# A nanobody against ribosomal protein uL14, mutant by mutant

A loop tyrosine, offering both an aromatic ring and a hydrogen-bonding hydroxyl, marks this site on the large ribosomal subunit protein uL14. A glutamine sits beside it, and a nearby strand carries an arginine. The structures and outcomes that follow are computed predictions, plausible but untested by experiment.

Target sequence: MIQRQTYLNVADNSGAKKVQVIGIPYAPRKYATLRDVVTVTVKEALPQGNAKKGKIYRAIIVRTAKEVRRPDGSYIKFDDNACVLLNQYGEPLGTRVLGPIAREVRNKGFTKIASLAPEVV

Starting nanobody: QVQLQESGGGLVQPGGSLRLSCAASGFTRFILEGSWVRQAPGEGREWVSRIIWLVGSTYYADSVKGRFTIARDNVKNTLYLLMDSLKSDDTAVYYCARLTENLWTERRTLYWGQGTQVTVSS

Predicted structure:
Amino acid sequence: MIQRQTYLNVADNSGAKKVQVIGIPYAPRKYATLRDVVTVTVKEALPQGNAKKGKIYRAIIVRTAKEVRRPDGSYIKFDDNACVLLNQYGEPLGTRVLGPIAREVRNKGFTKIASLAPEVV
Amino acid sequence: QVQLQESGGGLVQPGGSLRLSCAASGFTRFILEGSWVRQAPGEGREWVSRIIWLVGSTYYADSVKGRFTIARDNVKNTLYLLMDSLKSDDTAVYYCARLTENLWTERRTLYWGQGTQVTVSS
């Protein structure tokens, strides 16, 4: 369950490794799931990367460890909670997405992110 | 400081086409939406078109649907309005707007351009 203060892995090559959720601007329930956009602060980052420790970004949830029910009755879960960082235009901050992502992200219209992922499940 | 500047307006005959541009400078805020609004002489402002920046979804007023196309170009930091099949009723000052958000405070701010005149007459 992803909420404020939850840590997320970063599933891109932006240079950020770990981020912490500080806001969920579109969720009156105060929880976020796949394809949701959250506000994060970078907690761990490579020194030379685009994403900088302590900076605030929008991010999209691409993997969740908790099961998410699909309309056909099936469930999806991943081994971690992960996100992709976004620039001011809503594009991926990095140039690659690392590991699988949920197809809910593509279905919501984030086709650029889906195209950079090795697998959409 | 964020500034928006429209260009591409002018005089055109009925049935003609124009492309309006709205270039942004000094822009560091997260962009939620881009839009075009117009104001004909002696009238109130009329919403024309809107794009949801993140996913690219577009919306149009009924009066321009099928004739106008809104588009964004992130590389050039520019919002466009492609106007085809122009009518005399399209004569107005066209303003671009950009809805943004400060990620720390979550405060939303609407920025406006200075306007560009479009005149459709024979």
């Amino acid at each position: 369950m992803i909420q404020r203060q939850t840590y997320l892995n970063v599933a891109d090559n932006s240079g950020a490794k770990k981020v912490q959720v500080i806001g969920i601007p579109y969720a009156p329930r105060k929880y976020a799931t796949l394809r949701d956009v959250v506000t994060v602060t970078v907690k761990e980052a490579l020194p030379q990367g685009n994403a900088k420790k302590g900076k605030i970004y929008r991010a999209i949830i691409v993997r969740t460890a908790k099961e998410v029910r699909r309309p056909d009755g099936s469930y999806i879960k991943f081994d971690d909670n992960a996100c992709v960082l976004l620039n001011q235009y809503g594009e991926p901050l990095g140039t690659r997405v690392l590991g699988p992502i949920a197809r809910e992200v593509r279905n919501k219209g984030f086709t650029k992110i889906a195209s950079l992922a090795p697998e959409v499940v | 400081q964020v500034q928006l500047q429209e260009s591409g307006g002018g005089l055109v005959q009925p049935g003609g086409s124009l492309r309006l541009s709205c270039a942004a400078s000094g822009f560091t805020r997260f962009i939620l939406e881009g839009s075009w609004v117009r104001q004909a002489p002696g009238e109130g402002r009329e919403w024309v078109s809107r794009i949801i920046w993140l996913v690219g979804s577009t919306y149009y007023a009924d009066s321009v649907k099928g004739r106008f196309t809104i588009a964004r170009d992130n590389v050039k930091n520019t919002l466009y309005l492609l106007m085809d099949s122009l009518k005399s009723d399209d004569t107005a000052v066209y303003y671009c707007a950009r809805l943004t958000e400060n990620l720390w405070t979550e405060r939303r701010t609407l920025y406006w351009g200075q306007g560009t005149q479009v005149t459709v007459s024979s």

Residues are numbered sequentially along each chain, without an antibody numbering scheme. The three target residues above are Tyr89, Gln88 and Arg58. The nanobody meets the site with its three binding loops, CDR1 to CDR3, and part of its framework. Every mutation is made in the best nanobody so far, called the template.

## 1. R108F

The CDR3 mutant R108F underperforms the template in silico. Arg108 only grazes target Tyr26, yet with phenylalanine there the nanobody has no reliably predicted placement. So faint a contact does not explain the loss.

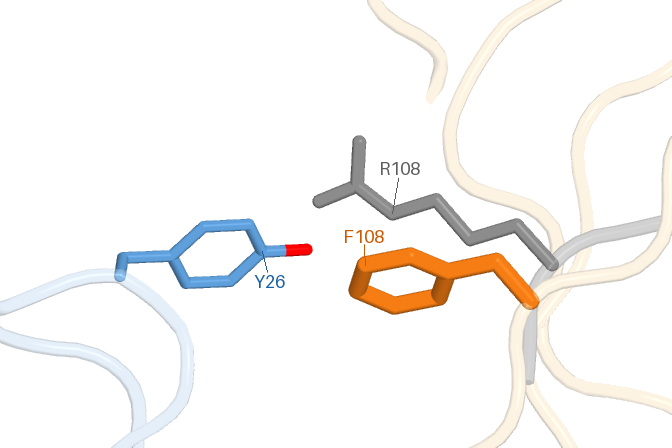
R108F near target Tyr26, with the old side chain in gray, the new one in orange and the target in blue. Only one of the repeated predictions is pictured each time, with dashes for its possible hydrogen bonds; the description keeps to bonds found in a majority of the models.

## 2. T28H

T28H, in CDR1, performs about as well as the template in silico. Threonine and histidine both merely brush target Gln88, which suggests that this side chain contributes little to the interface. The template keeps Thr28.

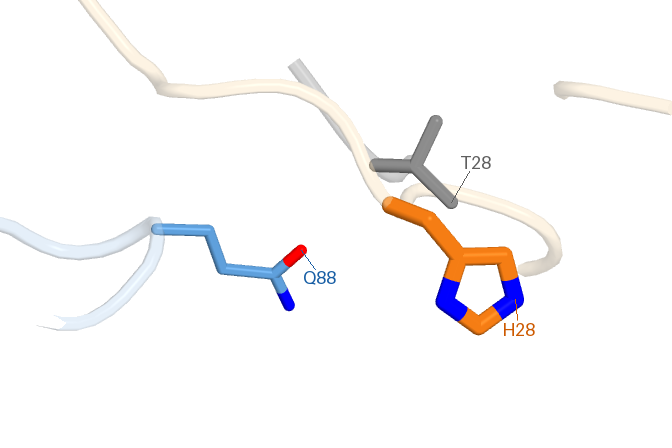
T28H beside target Gln88.

## 3. R29D

With R29D in CDR1, the mutant outperforms the template in silico. Arg29 hardly reaches target Gln88, whereas Asp29 hydrogen-bonds to it through its own backbone. Since that bond uses the main chain, the shorter, negatively charged side chain may help indirectly, by letting the loop settle against the target. R29D is carried forward.

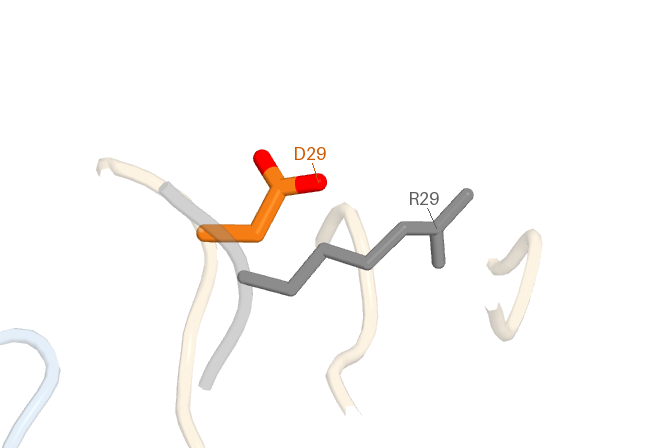
R29D, with no target residue near enough to draw.

## 4. E101Q

E101Q, in CDR3, underperforms by a wide margin in silico. Glu101 forms a salt bridge with target Arg58, and Gln101 retains only a hydrogen bond to it. The two side chains are nearly the same shape, so the negative charge is probably what matters.

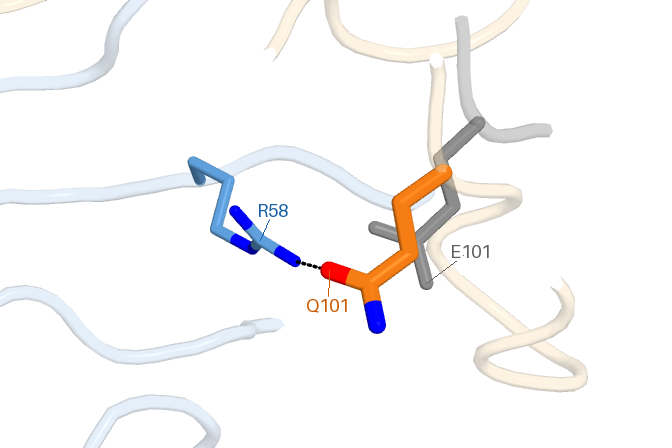
E101Q next to target Arg58.

## 5. F30Q

In silico, the CDR1 mutant F30Q underperforms the template. Phe30 rests against target Arg58, Asn87, Gln88 and Gly90, spanning strand and loop. Gln30 keeps Arg58 and Gln88 and hydrogen-bonds to the latter's backbone.

Elsewhere, binder Phe27 gains contact with target Tyr89, and binder Trp53 trades packing against that tyrosine for a bond to its backbone. Binder Leu54 shifts from target Phe110 to Tyr26, and binder Asp29 loses its hydrogen bond. The new contacts apparently cannot make up for the ring.

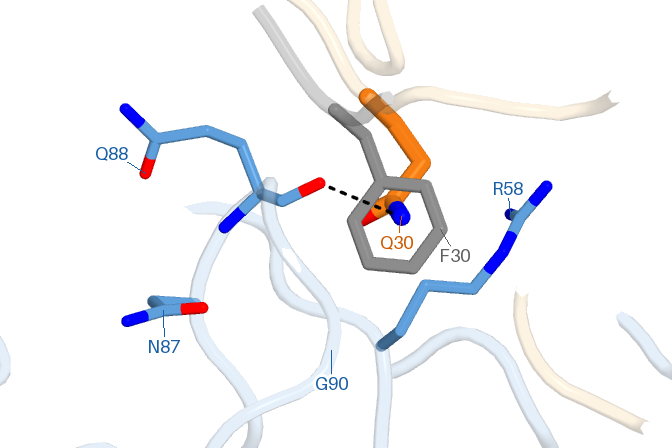
F30Q among target Arg58, Asn87, Gln88 and Gly90.

## 6. L103W

The CDR3 mutation L103W underperforms severely in silico. Leu103 lies along the target strand at Ile56, Tyr57 and Arg58, and with tryptophan no dependable complex is predicted. The much larger side chain may not fit against this stretch.

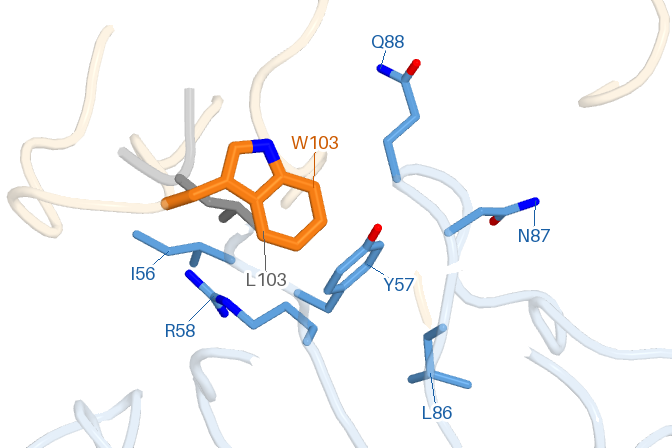
L103W with target Ile56 to Arg58 and Leu86 to Gln88.

## 7. F30T

F30T, in CDR1, underperforms the template in silico. In place of phenylalanine's broad packing, Thr30 just skims target Arg58 and Gln88. Binder Phe27 and Trp53 gain interactions with target Tyr89, but binder Asp29, Leu54 and Asn74 lose some of theirs. Threonine seems too small to fill the space the ring leaves.

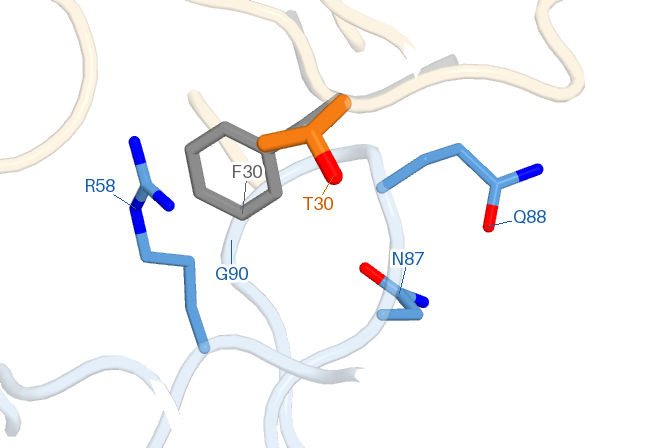
F30T facing target Arg58, Asn87, Gln88 and Gly90.

## 8. I31T

Making I31T in CDR1 gives a mutant that greatly underperforms in silico. Ile31 shares a backbone-to-backbone hydrogen bond with target Gln88 and leans on target Tyr89. With threonine, the modelled binding arrangement becomes uncertain. Threonine could make the same backbone bond, so the likely cause is the loss of hydrophobic surface that holds the segment in place.

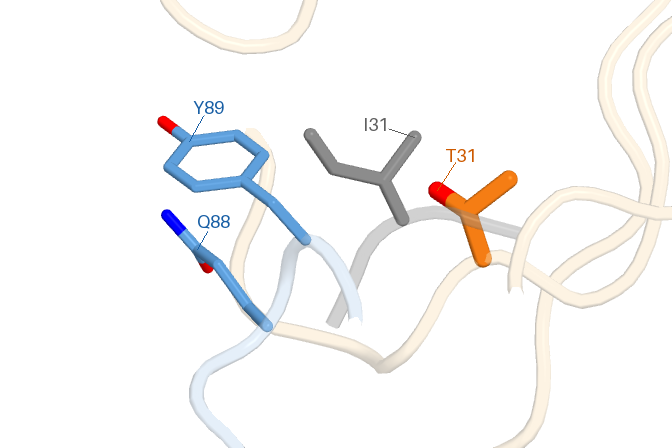
I31T alongside target Gln88 and Tyr89.

## 9. L103I

L103I, in CDR3, heavily underperforms the template in silico. Leucine's fit against target Ile56, Tyr57 and Arg58 gives way to a complex that cannot be modelled with confidence. Isoleucine has the same size but branches closer to the backbone. Together with L103W, this suggests that the position needs a particular shape as well as hydrophobicity.

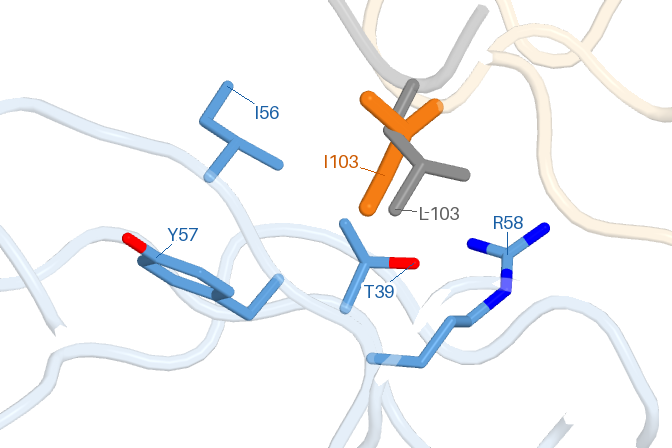
L103I with target Thr39, Ile56, Tyr57 and Arg58.

## 10. F30N

The CDR1 mutant F30N underperforms sharply in silico. Phe30 covers target Arg58 and the neighboring loop, while Asn30 leaves the nanobody without a trustworthy docked position. A short polar amide is probably a poor substitute for a broad ring, although the contacts do not show why it fares worse than glutamine or threonine.

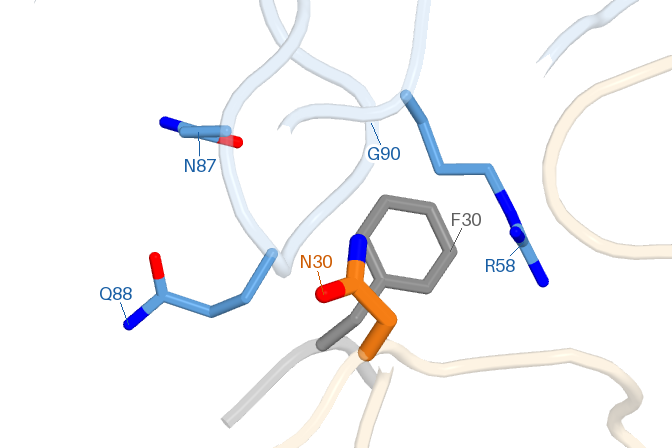
F30N amid target Arg58, Asn87, Gln88 and Gly90.

## 11. T28Y

In silico, T28Y in CDR1 is roughly level with the template. Tyrosine, like threonine and histidine, makes only glancing contact with target Gln88. Tolerance of such different side chains fits a position on the rim of the interface. Thr28 stays.

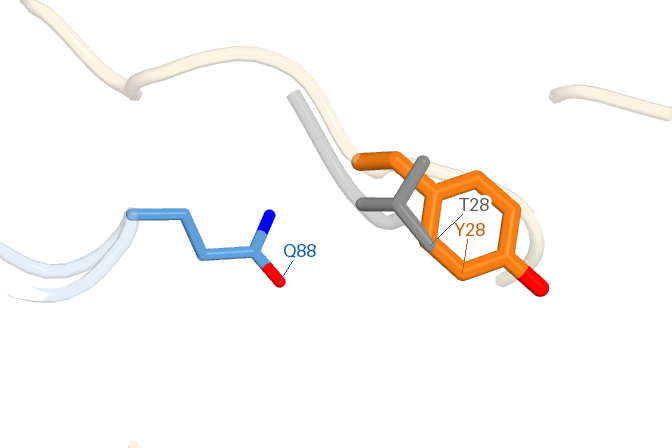
T28Y near target Gln88.

## 12. F27Y

F27Y, also in CDR1, makes little difference in silico. In the template, the Phe27 backbone hydrogen-bonds to target Gln88. Tyr27 has no persistent target contact, and binder Asp29 loses its bond to Gln88 too. These bonds therefore look dispensable, a reason not to credit the gain from R29D to its hydrogen bond alone. Phe27 is retained.

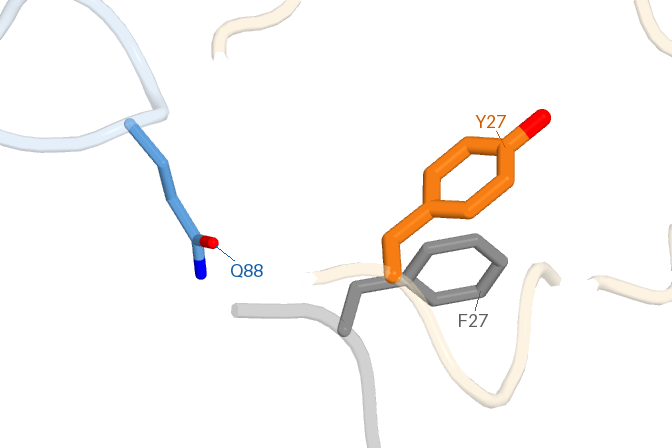
F27Y and target Gln88.

## 13. W104A

The CDR3 mutant W104A outperforms the template by a wide margin in silico. Trp104 presses against target Ile56, which Ala104 scarcely reaches, so the contacts do not account for the gain. One possibility is that the bulky ring hinders the seating of CDR3 on the strand. W104A joins R29D in the template.

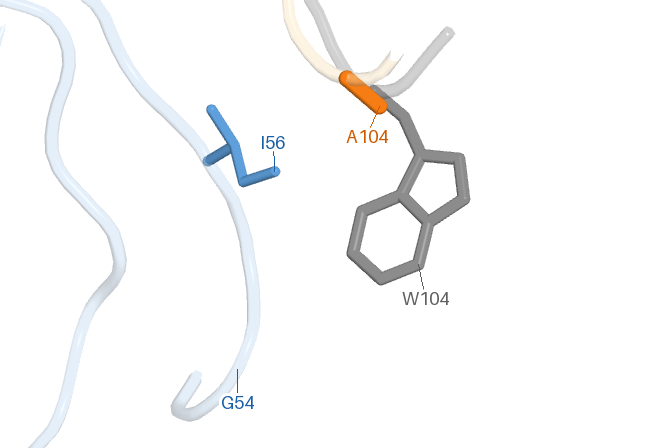
W104A near target Gly54 and Ile56.

## 14. W53Y

W53Y, in CDR2, outperforms the template in silico. Both aromatic side chains lie against target Tyr89, and the only other change is that binder Leu54 loses contact with target Gly90. The smaller ring may fit more comfortably, though the contacts alone do not establish this. The template now also carries W53Y.

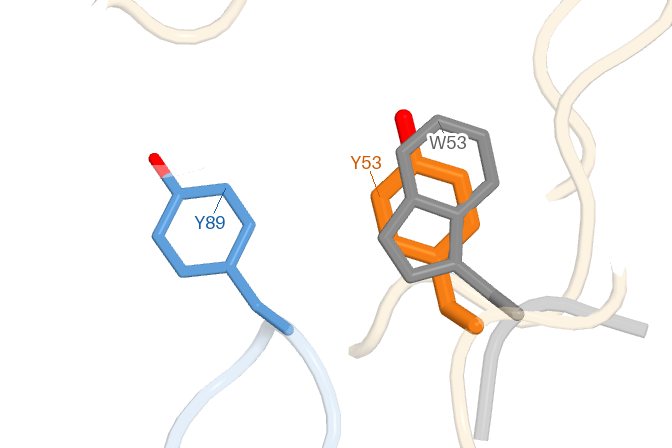
W53Y beside target Tyr89.

## 15. F30L

With F30L in CDR1, the mutant underperforms in silico. Leu30 still packs against target Gln88 but gives up Arg58, Asn87 and Gly90. Leucine is hydrophobic, so polarity cannot be the whole problem with the replacements here. All of them lack the flat aromatic surface that appears to bridge strand and loop.

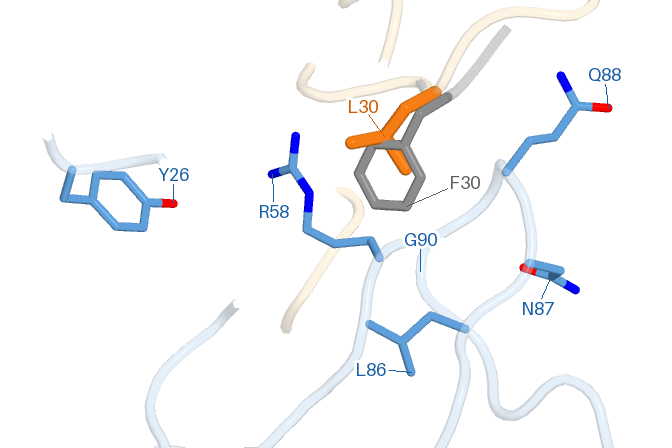
F30L with target Tyr26, Arg58, Leu86, Asn87, Gln88 and Gly90.

## 16. F27N

The CDR1 mutant F27N about matches the template in silico. The backbone bond from Phe27 to target Gln88 fades to a light touch, while binder framework residue Arg72 gains a hydrogen bond to the backbone of target Tyr89. As with F27Y, the exact side chain seems to matter little. The mutation is not kept.

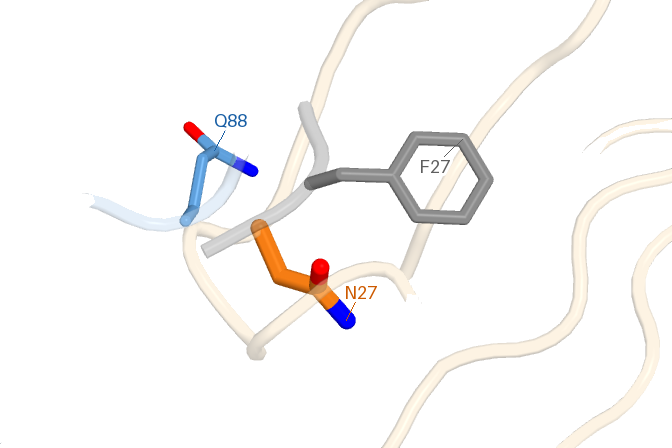
F27N next to target Gln88.

## 17. E106D

E106D, in CDR3, leaves performance in silico essentially unchanged. Neither glutamate nor aspartate holds a lasting contact with the target, and the charge is preserved, so the interface probably feels little difference. Glu106 remains.

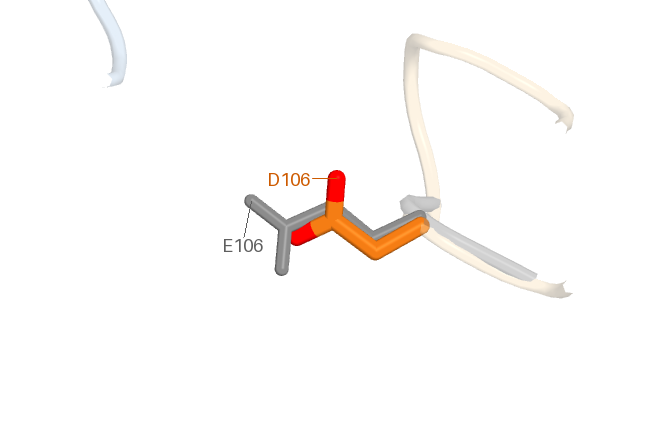
E106D, with no target residue close enough to show.

## The best design

The best design carries R29D, W53Y and W104A. It far outperforms the starting nanobody in silico, and its interface is predicted with confidence.

Final nanobody: QVQLQESGGGLVQPGGSLRLSCAASGFTDFILEGSWVRQAPGEGREWVSRIIYLVGSTYYADSVKGRFTIARDNVKNTLYLLMDSLKSDDTAVYYCARLTENLATERRTLYWGQGTQVTVSS

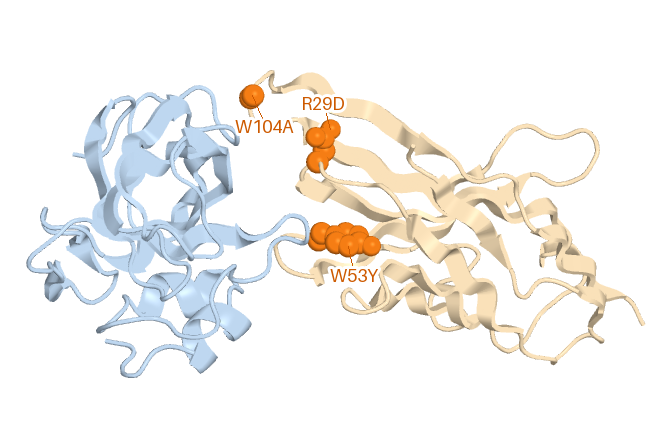
The whole final complex, with uL14 in pale blue, the nanobody in pale orange and the side chains changed by R29D, W53Y and W104A as orange spheres.

## What uL14 wants from a binder

Around target Arg58, the predictions favor a negative charge at binder position 101, leucine at 103 to lie along the strand, and phenylalanine at 30 to reach across to the loop. At target Gln88 and Tyr89, they favor isoleucine at binder position 31, combining a backbone bond with hydrophobic packing, and tyrosine over tryptophan at 53. Binder Asn74 and Asn77 also meet target Tyr89, and binder Leu54 and Val55 cover target Phe110, but no mutant tests these positions.

Elsewhere in the binder, the predictions prefer aspartate to arginine at 29, alanine to tryptophan at 104, and arginine to phenylalanine at 108. Positions 27, 28 and 106 tolerate the changes tried. The changes to avoid, on this computed evidence, are neutralizing Glu101, enlarging or rebranching Leu103, removing the ring of Phe30, and making Ile31 smaller and more polar.